A glutamate near the end of a helix, with a proline-bearing loop just beyond it, is the landmark of this site on BolA-like protein 1 from Perkinsus. Our binder is an antibody Fv.

Target: MSRATYTAILRKVTDRLKPTLINIIDDSAKHASHAPMRGSDRLETHFRVEVVSDGFKGLNRVQRQKLMYSILSEEMDSNPGGTVHALSMSCKTPDEVNNSNH

Starting design: VH: EVHLQQSGPELVKPGASVKMSCKTSGYTDTNYFSHWMKQSHGKSLEWIGGIQSMVDYTTYNQKFKVRATLTVGRSSSTAYMDLRSLTSEDSAVYYCVRYVPEGGHAVAVWGAGTTVTVSS VL: DIVLTQSPGSLTVSLGQRATISCRASESVTSYGTSNMHWYQQKPGQSPKLLIYRASNLQFGIPARFNGSGSGTDFALTINPVEADDVATYFCQQTRNGRKTFGGGTKLEIK

Predicted complex (target, then binder):
């Protein structure tokens, strides 16, 4: 069905961070039992996002989260038209991923 | 039903500070933004800033950044705004705003507002 | 910040007529093809109520006689037909990059 929020996350994070990996999981169906879905299969409210980017170099975990919230500010449900209520993030550099894979 | 209970009216002198509160009831999720808006009598709204309750992320209107501080008490589901160095231009109603899921939709919930009057 | 200019400042119409309110932004409010322009209704003594989000989308529970249009920097709210319950002040709001600004408001009255 509609994936407007998913598409916005993909476009904005890709443009701003040029990731070597981006994985976006829409978990909204796991939370839909609390509310009826009217005219739509579901709203895009809960996401898990995995991002691997050199754009995170020099940033600690809190700073990376702040950068992601800044990039996705229009998608958050605190803005009209935003749908994202909960956003879980894994934000790493390529070096961090390569070292853990060794 | 989700309800935002804002602190009561404040009458203060120029140069003072006020700390306003906004307590959420009827909703237990701790992962949310709280936003603060100012409305002078008969005028439009001004956005002051927003704070995310789970992480230490704040965003401010530059006009207010020097004099406003947003904080949260996660265990009490309460957002706070401390506004300092008040002048007569700060006399206004101050709203807190929070979005919550309701019936599969994101719904804006507004407090009733805190009236601040600055007079000599 | 993006300055929003509403016109007119006040508007008086008869019941059943069309009311149109304009909002112009000092720069584009578009991000990735999405117009970050919204419309609110505020009645005396009440907090604002969202009517239209992202230029033309009707908020859940809002009557279809409210319609939003526009793109780029020029936006309009149309109420057709105007009903007695529509007496209020109307504000446009932009939220580009998560920074919020509001228009000065338009007071709608019924004659």
């Amino acid at each position: 069905m509609s994936r407007a929020t998913y598409t916005a996350i993909l476009r904005k994070v890709t443009d701003r961070l040029k990731p070597t990996l981006i994985n976006i999981i829409d978990d909204s169906a796991k939370h839909a039992s609390h509310a009826p879905m009217r005219g739509s299969d579901r709203l895009e409210t809960h996401f898990r996002v995995e991002v691997v980017s050199d754009g995170f170099k020099g940033l600690n975990r809190v700073q990376r989260q702040k950068l992601m919230y800044s990039i996705l500010s229009e998608e958050m449900d605190s803005n009209p038209g935003g749908t994202v209520h909960a956003l879980s993030m894994s934000c790493k550099t390529p070096d961090e991923v390569n070292n853990s894979n060794h | 039903e989700v309800h935002l209970q804002q602190s009561g009216p404040e009458l203060v002198k120029p140069g003072a500070s006020v700390k306003m509160s906004c307590k959420t009831s009827g909703y237990t999720d701790t992962n949310y933004f709280s936003h603060w808006m100012k409305q002078s009598h008969g005028k439009s709204l001004e956005w002051i800033g927003g704070i995310q309750s789970m992480v230490d992320y704040t965003t401010y209107n530059q006009k207010f950044k020097v004099r406003a501080t947003l904080t949260v008490g996660r265990s009490s589901s309460t957002a706070y705004m401390d506004l300092r160095s008040l002048t007569s231009e700060d006399s206004a109603v101050y709203y807190c705003v929070r979005y919550v899921p309701e019936g599969g939709h994101a719904v804006a919930v507004w407090g009733a507002g805190t009236t601040v009057t600055v007079s000599s | 910040d993006i300055v929003l200019t509403q016109s007119p400042g006040s508007l008086t119409v008869s019941l059943g007529q069309r009311a149109t309110i304009s909002c112009r932004a000092s720069e584009s409010v578009t991000s990735y093809g999405t117009s970050n322009m919204h419309w609110y209704q505020q009645k005396p003594g009440q907090s604002p109520k969202l009517l239209i989000y992202r230029a033309s989308n009707l908020q859940f529970g809002i009557p279809a006689r409210f319609n939003g249009s526009g793109s780029g920097t020029d936006f309009a709210l149309t109420i057709n037909p105007v009903e007695a319950d529509d007496v209020a002040t109307y504000f446009c709001q932009q939220t580009r990059n998560g920074r919020k600004t509001f228009g000065g408001g338009t007071k709608l009255e019924i004659k």

Every structure and outcome here is computed, and none has been confirmed by experiment. Numbering runs sequentially along each chain. Binder residues are marked VH or VL, and unmarked residues are the target's.

That glutamate is Glu74, and it starts out hydrogen-bonded to VL. VH lies against Tyr69 and His85, while both chains meet the loop around Pro80. Each candidate is built on the baseline, the best design so far.

Q: Does VH N31T + VL S31Y + VL N97R make the binder bind better?

A: No, it is predicted to bind worse. VH Asn31 only grazes the target, but VL Ser31 hydrogen-bonds to Glu74, and the VL Asn97 backbone to Ser73 and Glu74. Larger side chains may crowd this spot, though the candidate's placement is too uncertain to tell.

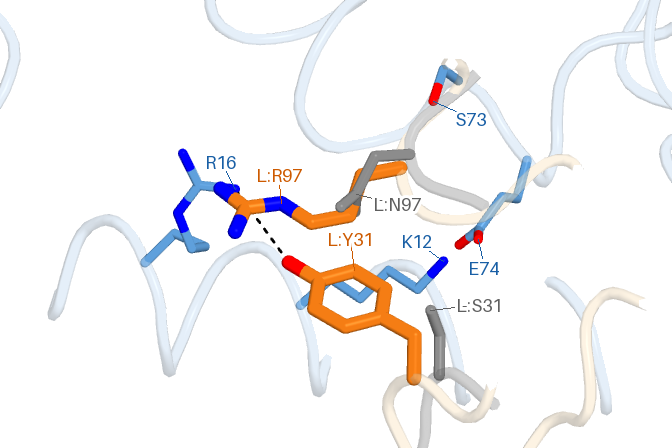
VL S31Y and VL N97R near Ser73 and Glu74, with old side chains gray, new ones orange and target residues blue. The close-ups each come from a single predicted structure, whose polar contacts are dashed; the text follows the consensus of the predictions, so the two can differ.

Q: Is VH P101Y + VL N36R an upgrade over the baseline?

A: Yes, a predicted upgrade. In CDR-H3, VH Pro101 rests against His85 alone. Tyrosine also reaches Met37, Leu43, Thr45 and Asp77, and hydrogen-bonds to the Thr83 backbone. In CDR-L1, VL Arg36 turns a hydrogen bond with Glu74 into a salt bridge, despite the nearby positive Lys12. Either swap could account for the gain, and both enter the baseline.

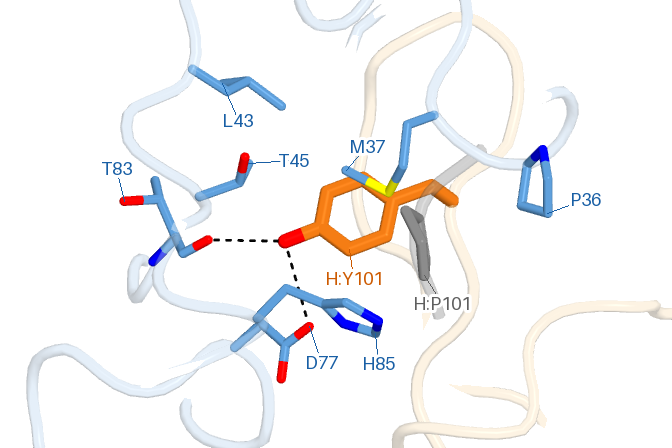
VH P101Y among Met37, Leu43, Thr45, Asp77, Thr83 and His85.

Q: Might VH Y27N + VL R36K + VL R96G make this a weaker binder?

A: Yes, far weaker in the prediction. VH Asn27 gives up the tyrosine's contact with Pro36. VL Lys36 keeps the Glu74 salt bridge but loses arginine's close fit there, while VL position 96 remains peripheral. The binder shifts and its hydrogen bonds to His85 disappear, so keeping that salt bridge appears insufficient.

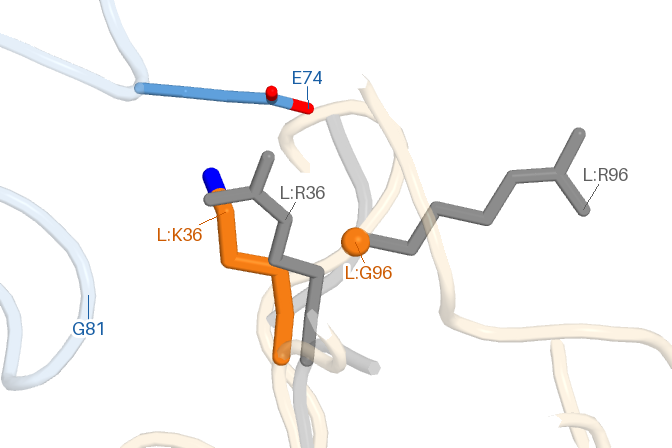
VL R36K and VL R96G with Glu74 and Gly81, the old binder laid onto the new pose.

Q: Should VH V55R + VH Y99F + VL Y53K count as a gain-of-binding variant?

A: No, it shows a large predicted loss. VH Arg55 keeps Tyr69 but loses valine's contact with Gln65, and VH Phe99 trades Asp77 for Pro80. In the framework, VL Lys53 keeps Pro80 but loses Gly81. Flexible, charged side chains may cover these surfaces less well than valine and tyrosine.

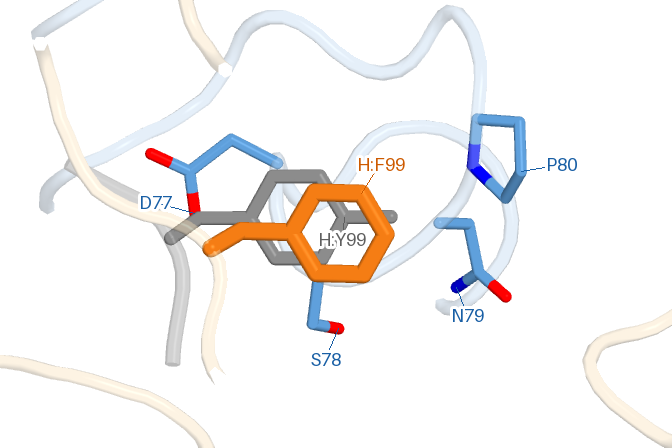
VH Y99F beside Asp77, Ser78, Asn79 and Pro80.

Q: Does VL Q93G + VL R96P help or hurt?

A: It is predicted to hurt badly. These CDR-L3 residues only brush Pro80 and Glu74, respectively, yet the candidate cannot be placed reliably. Lost contacts hardly explain that. Glycine loosens a backbone and proline constrains it, so perhaps the loop's shape suffers.

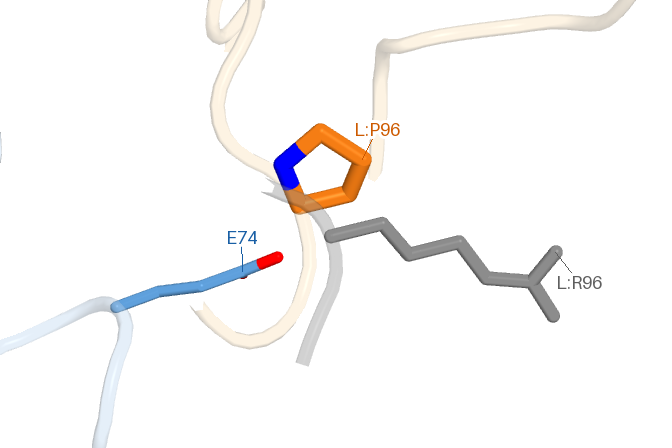
VL R96P near Glu74.

Q: Imagine the baseline with VH Y57F + VH A106K. How would its affinity compare?

A: Its predicted affinity is lower. In CDR-H2, VH Phe57 keeps Lys66 but exchanges Tyr69 for Ser70. VH Lys106 reaches where alanine does not, hydrogen-bonding to the backbone of Asp77, Asn79 and Gly82. Elsewhere, hydrogen bonds to His85 and Ser78 are lost, and we cannot say which swap is responsible.

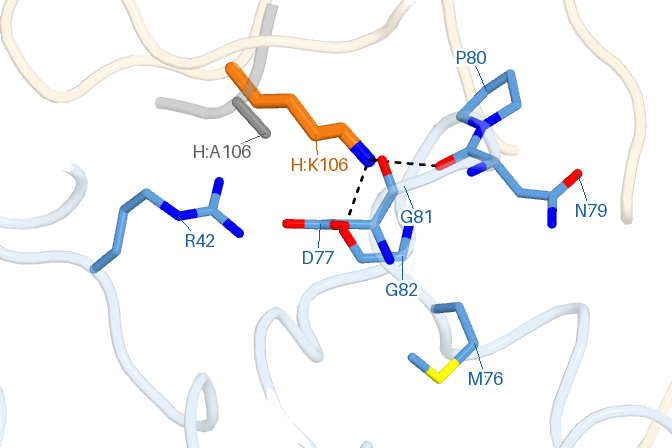
VH A106K beside Asp77, Asn79, Pro80 and Gly82.

Q: Does binding improve with VH D29F + VH G103Y + VL K100T?

A: No, predicted binding falls sharply. Phenylalanine cannot make the hydrogen bond from VH Asp29 to His85, and threonine may be too short for those from VL Lys100 to Ser78 and Asn79. VH Tyr103 adds bulk where glycine skims Arg38 and Gly39. With no trustworthy complex, these remain possible causes.

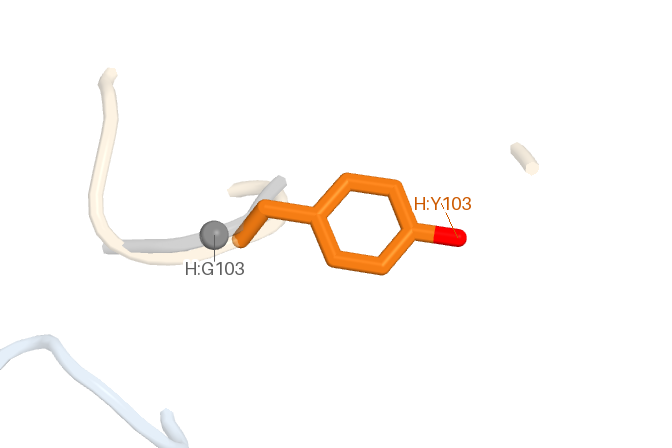
VH G103Y laid onto the earlier design's pose, with no target residue close enough to draw.

Q: Would VH Y27W + VH T58S + VL Y32F be an upgrade?

A: No, a steep predicted downgrade. VL Tyr32 lies along Arg11, Lys12 and Asp15, hydrogen-bonding to the aspartate, which phenylalanine's side chain cannot do. VH Trp27 enlarges the ring that meets Pro36, while VH Thr58 has no consistent contact to lose. The new binding mode is unresolved, so the missing hydroxyl is only a suspect.

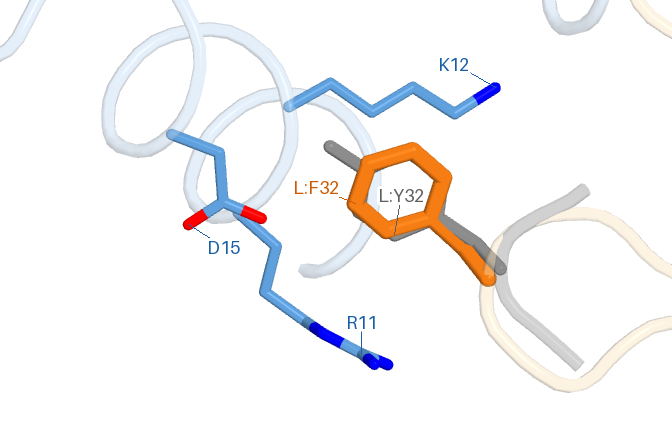
VL Y32F beside Arg11, Lys12 and Asp15.

Q: Does VH Y27S + VH D29N + VH D56R weaken the binder?

A: Yes, it is modelled as weaker. VH Asn29 preserves the His85 hydrogen bond, but both it and VH Ser27 let go of Pro36. VH position 56 merely goes from grazing Val62 to grazing Lys66. Uncovering Pro36 may contribute, as may backbone hydrogen bonds lost at His85, Glu74 and Ser78.

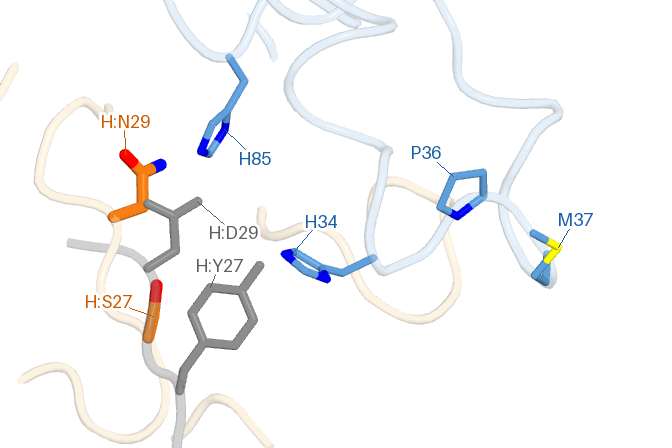
VH D29N and VH Y27S near His34, Pro36, Met37 and His85.

Q: Is VL R36K + VL T95N a gain-of-binding variant?

A: No, the predicted loss is large. VL Asn95 adds a hydrogen bond to the Pro80 backbone, but VL Lys36 touches Glu74 without a salt bridge, and the binder shifts. Both lysine candidates move and fare badly, hinting that arginine's broad, flat tip suits this spot, though neither isolates the swap.

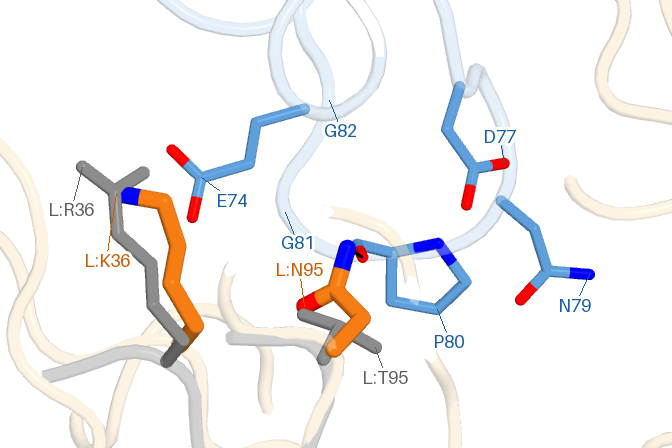
VL R36K and VL T95N with Glu74, Asn79 and Pro80, the old binder laid onto the new pose.

Q: Does VH Y57F + VL Y32D help or hurt?

A: It hurts predicted binding. VH Phe57 keeps Lys66 and Tyr69 and adds Ser70. VL Asp32 forms salt bridges with Arg11 and Lys12, but loses the Asp15 hydrogen bond and sits near the negative Glu74 and Glu75. On such a mixed surface, repulsion may offset attraction.

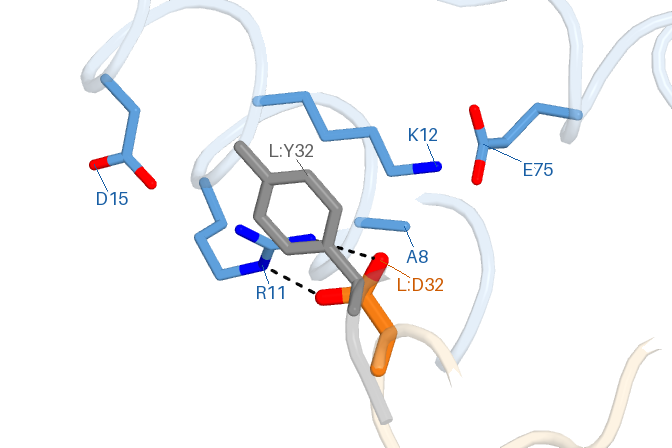
VL Y32D among Arg11, Lys12, Asp15 and Glu75.

Q: Suppose we make VH A106K + VH V107K + VL K100F. What happens to affinity?

A: Predicted affinity rises. VH Lys106 lies against Asp77 and Pro80 and hydrogen-bonds to the backbone of Asn79 and Gly82, plausibly because its amine suits carbonyl oxygens. VH position 107 stays out of contact. VL Phe100 gives up lysine's hydrogen bonds and rests against Asn79. VH A106K also appears in a losing candidate, so its partners seem to matter. All three swaps join the baseline.

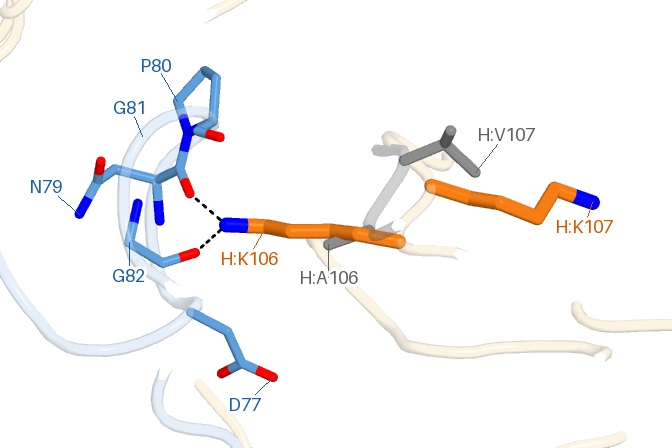
VH A106K and VH V107K near Asp77, Asn79, Pro80 and Gly82.

Q: Does VH Y99F + VL T95N + VL F100K make it bind better?

A: No, computed binding drops. VH Phe99 keeps the tyrosine's contacts with Ser78, Asn79 and Pro80. Both VL swaps replace snug contact with Asn79 by hydrogen bonding, while VH Tyr101 loses Pro36, Thr45 and its bond to Thr83. The new polar contacts apparently do not compensate.

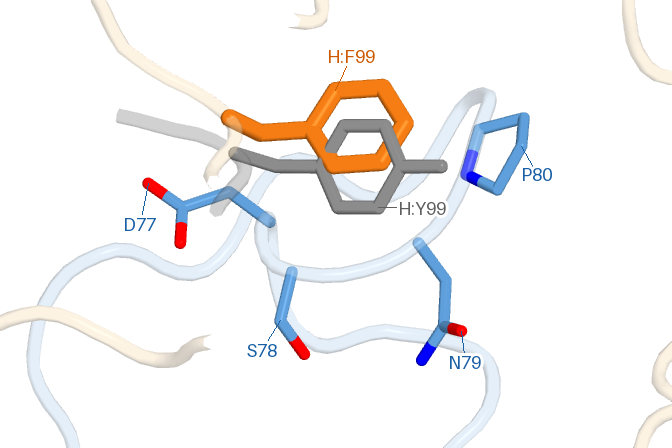
VH Y99F against Asp77, Ser78, Asn79 and Pro80.

Q: Is VH F33L + VL Y32V an upgrade on this baseline?

A: No, a large downgrade is predicted. In CDR-H1, VH Leu33 keeps Ser78 and gains Asp77, but loses Tyr69 and Met76. VL Val32 touches Ala8 and Lys12, giving up Arg11 and the Asp15 hydrogen bond. Smaller side chains probably cannot span what the rings do.

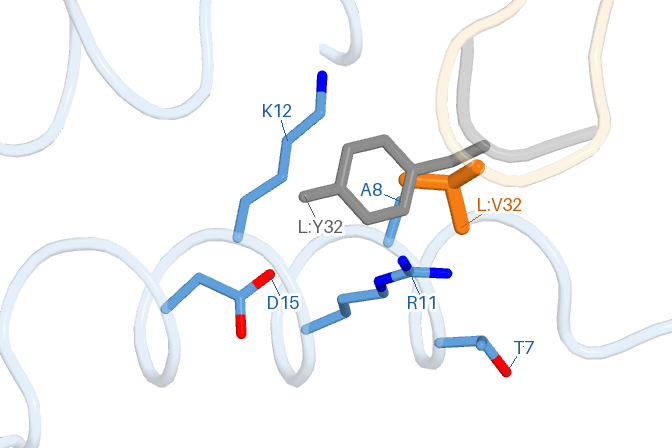
VL Y32V near Ala8, Arg11, Lys12 and Asp15.

Q: Might VH S34M + VH D56G + VL R99K make a weaker binder?

A: Not weaker; it is predicted to be stronger. VH position 34 and VL position 99 make no lasting target contact before or after, and VH position 56 still only skims Lys66. VH Lys106 gains a hydrogen bond to the Asp77 backbone, but the swapped residues' own contacts do not explain the improvement. All three are kept.

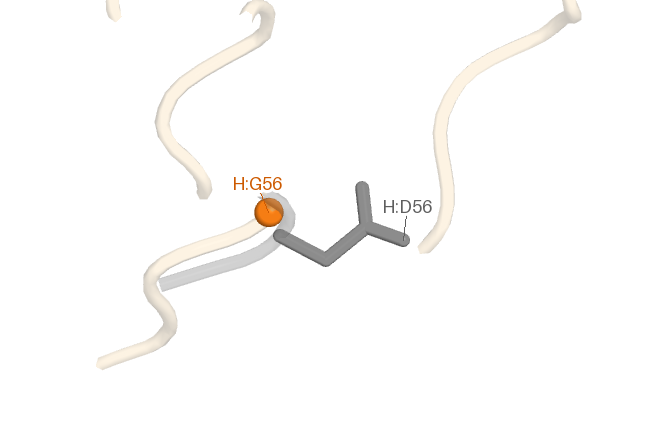
VH D56G, with no target residue close enough to draw.

That candidate is the best overall, with a confidently modelled interface and far better predicted binding than the start. It carries VH S34M + D56G + P101Y + A106K + V107K and VL N36R + R99K + K100F.

Final design: VH: EVHLQQSGPELVKPGASVKMSCKTSGYTDTNYFMHWMKQSHGKSLEWIGGIQSMVGYTTYNQKFKVRATLTVGRSSSTAYMDLRSLTSEDSAVYYCVRYVYEGGHKKAVWGAGTTVTVSS VL: DIVLTQSPGSLTVSLGQRATISCRASESVTSYGTSRMHWYQQKPGQSPKLLIYRASNLQFGIPARFNGSGSGTDFALTINPVEADDVATYFCQQTRNGKFTFGGGTKLEIK

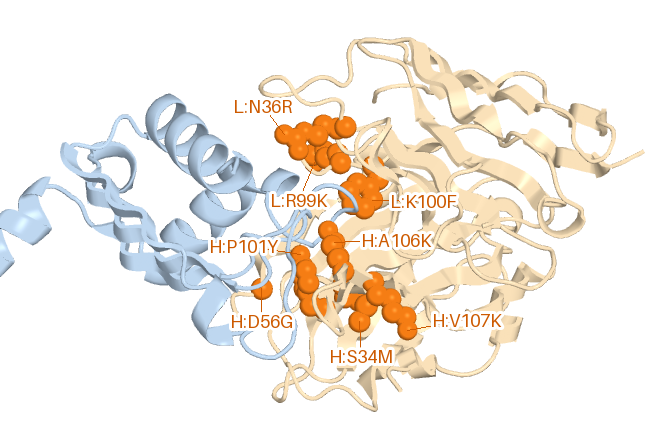
The final complex, with the target pale blue, the binder pale orange and side chains that differ from the start as orange spheres.

So what does this target want? Since the swaps always come in groups, each preference is an inference. Around Glu74, the predictions favor VL Arg36 for salt bridges to it and Glu75, a small polar VL Ser31, and backbone hydrogen bonds from CDR-L3. At Arg11, Lys12 and Asp15, they favor VL Tyr32, which offers both a ring and a hydroxyl.

Along the loop from Asp77 to Gly82, they favor aromatic cover from VH Phe33, VH Tyr99, VL Tyr53 and VL Phe100, with VH Lys106 bonding to the backbone. VH Tyr101 spans Met37, Thr45 and His85, VH Asp29 hydrogen-bonds to His85, and VH Val55 and VH Tyr57 cover the helix around Tyr69.

They disfavor candidates that shrink these rings or strip their hydroxyls, replace VH Tyr27, put lysine at VL 36, or bring glycine or proline to VL 96. A new salt bridge or hydrogen bond is no guarantee of better predicted binding when the fit around it is lost.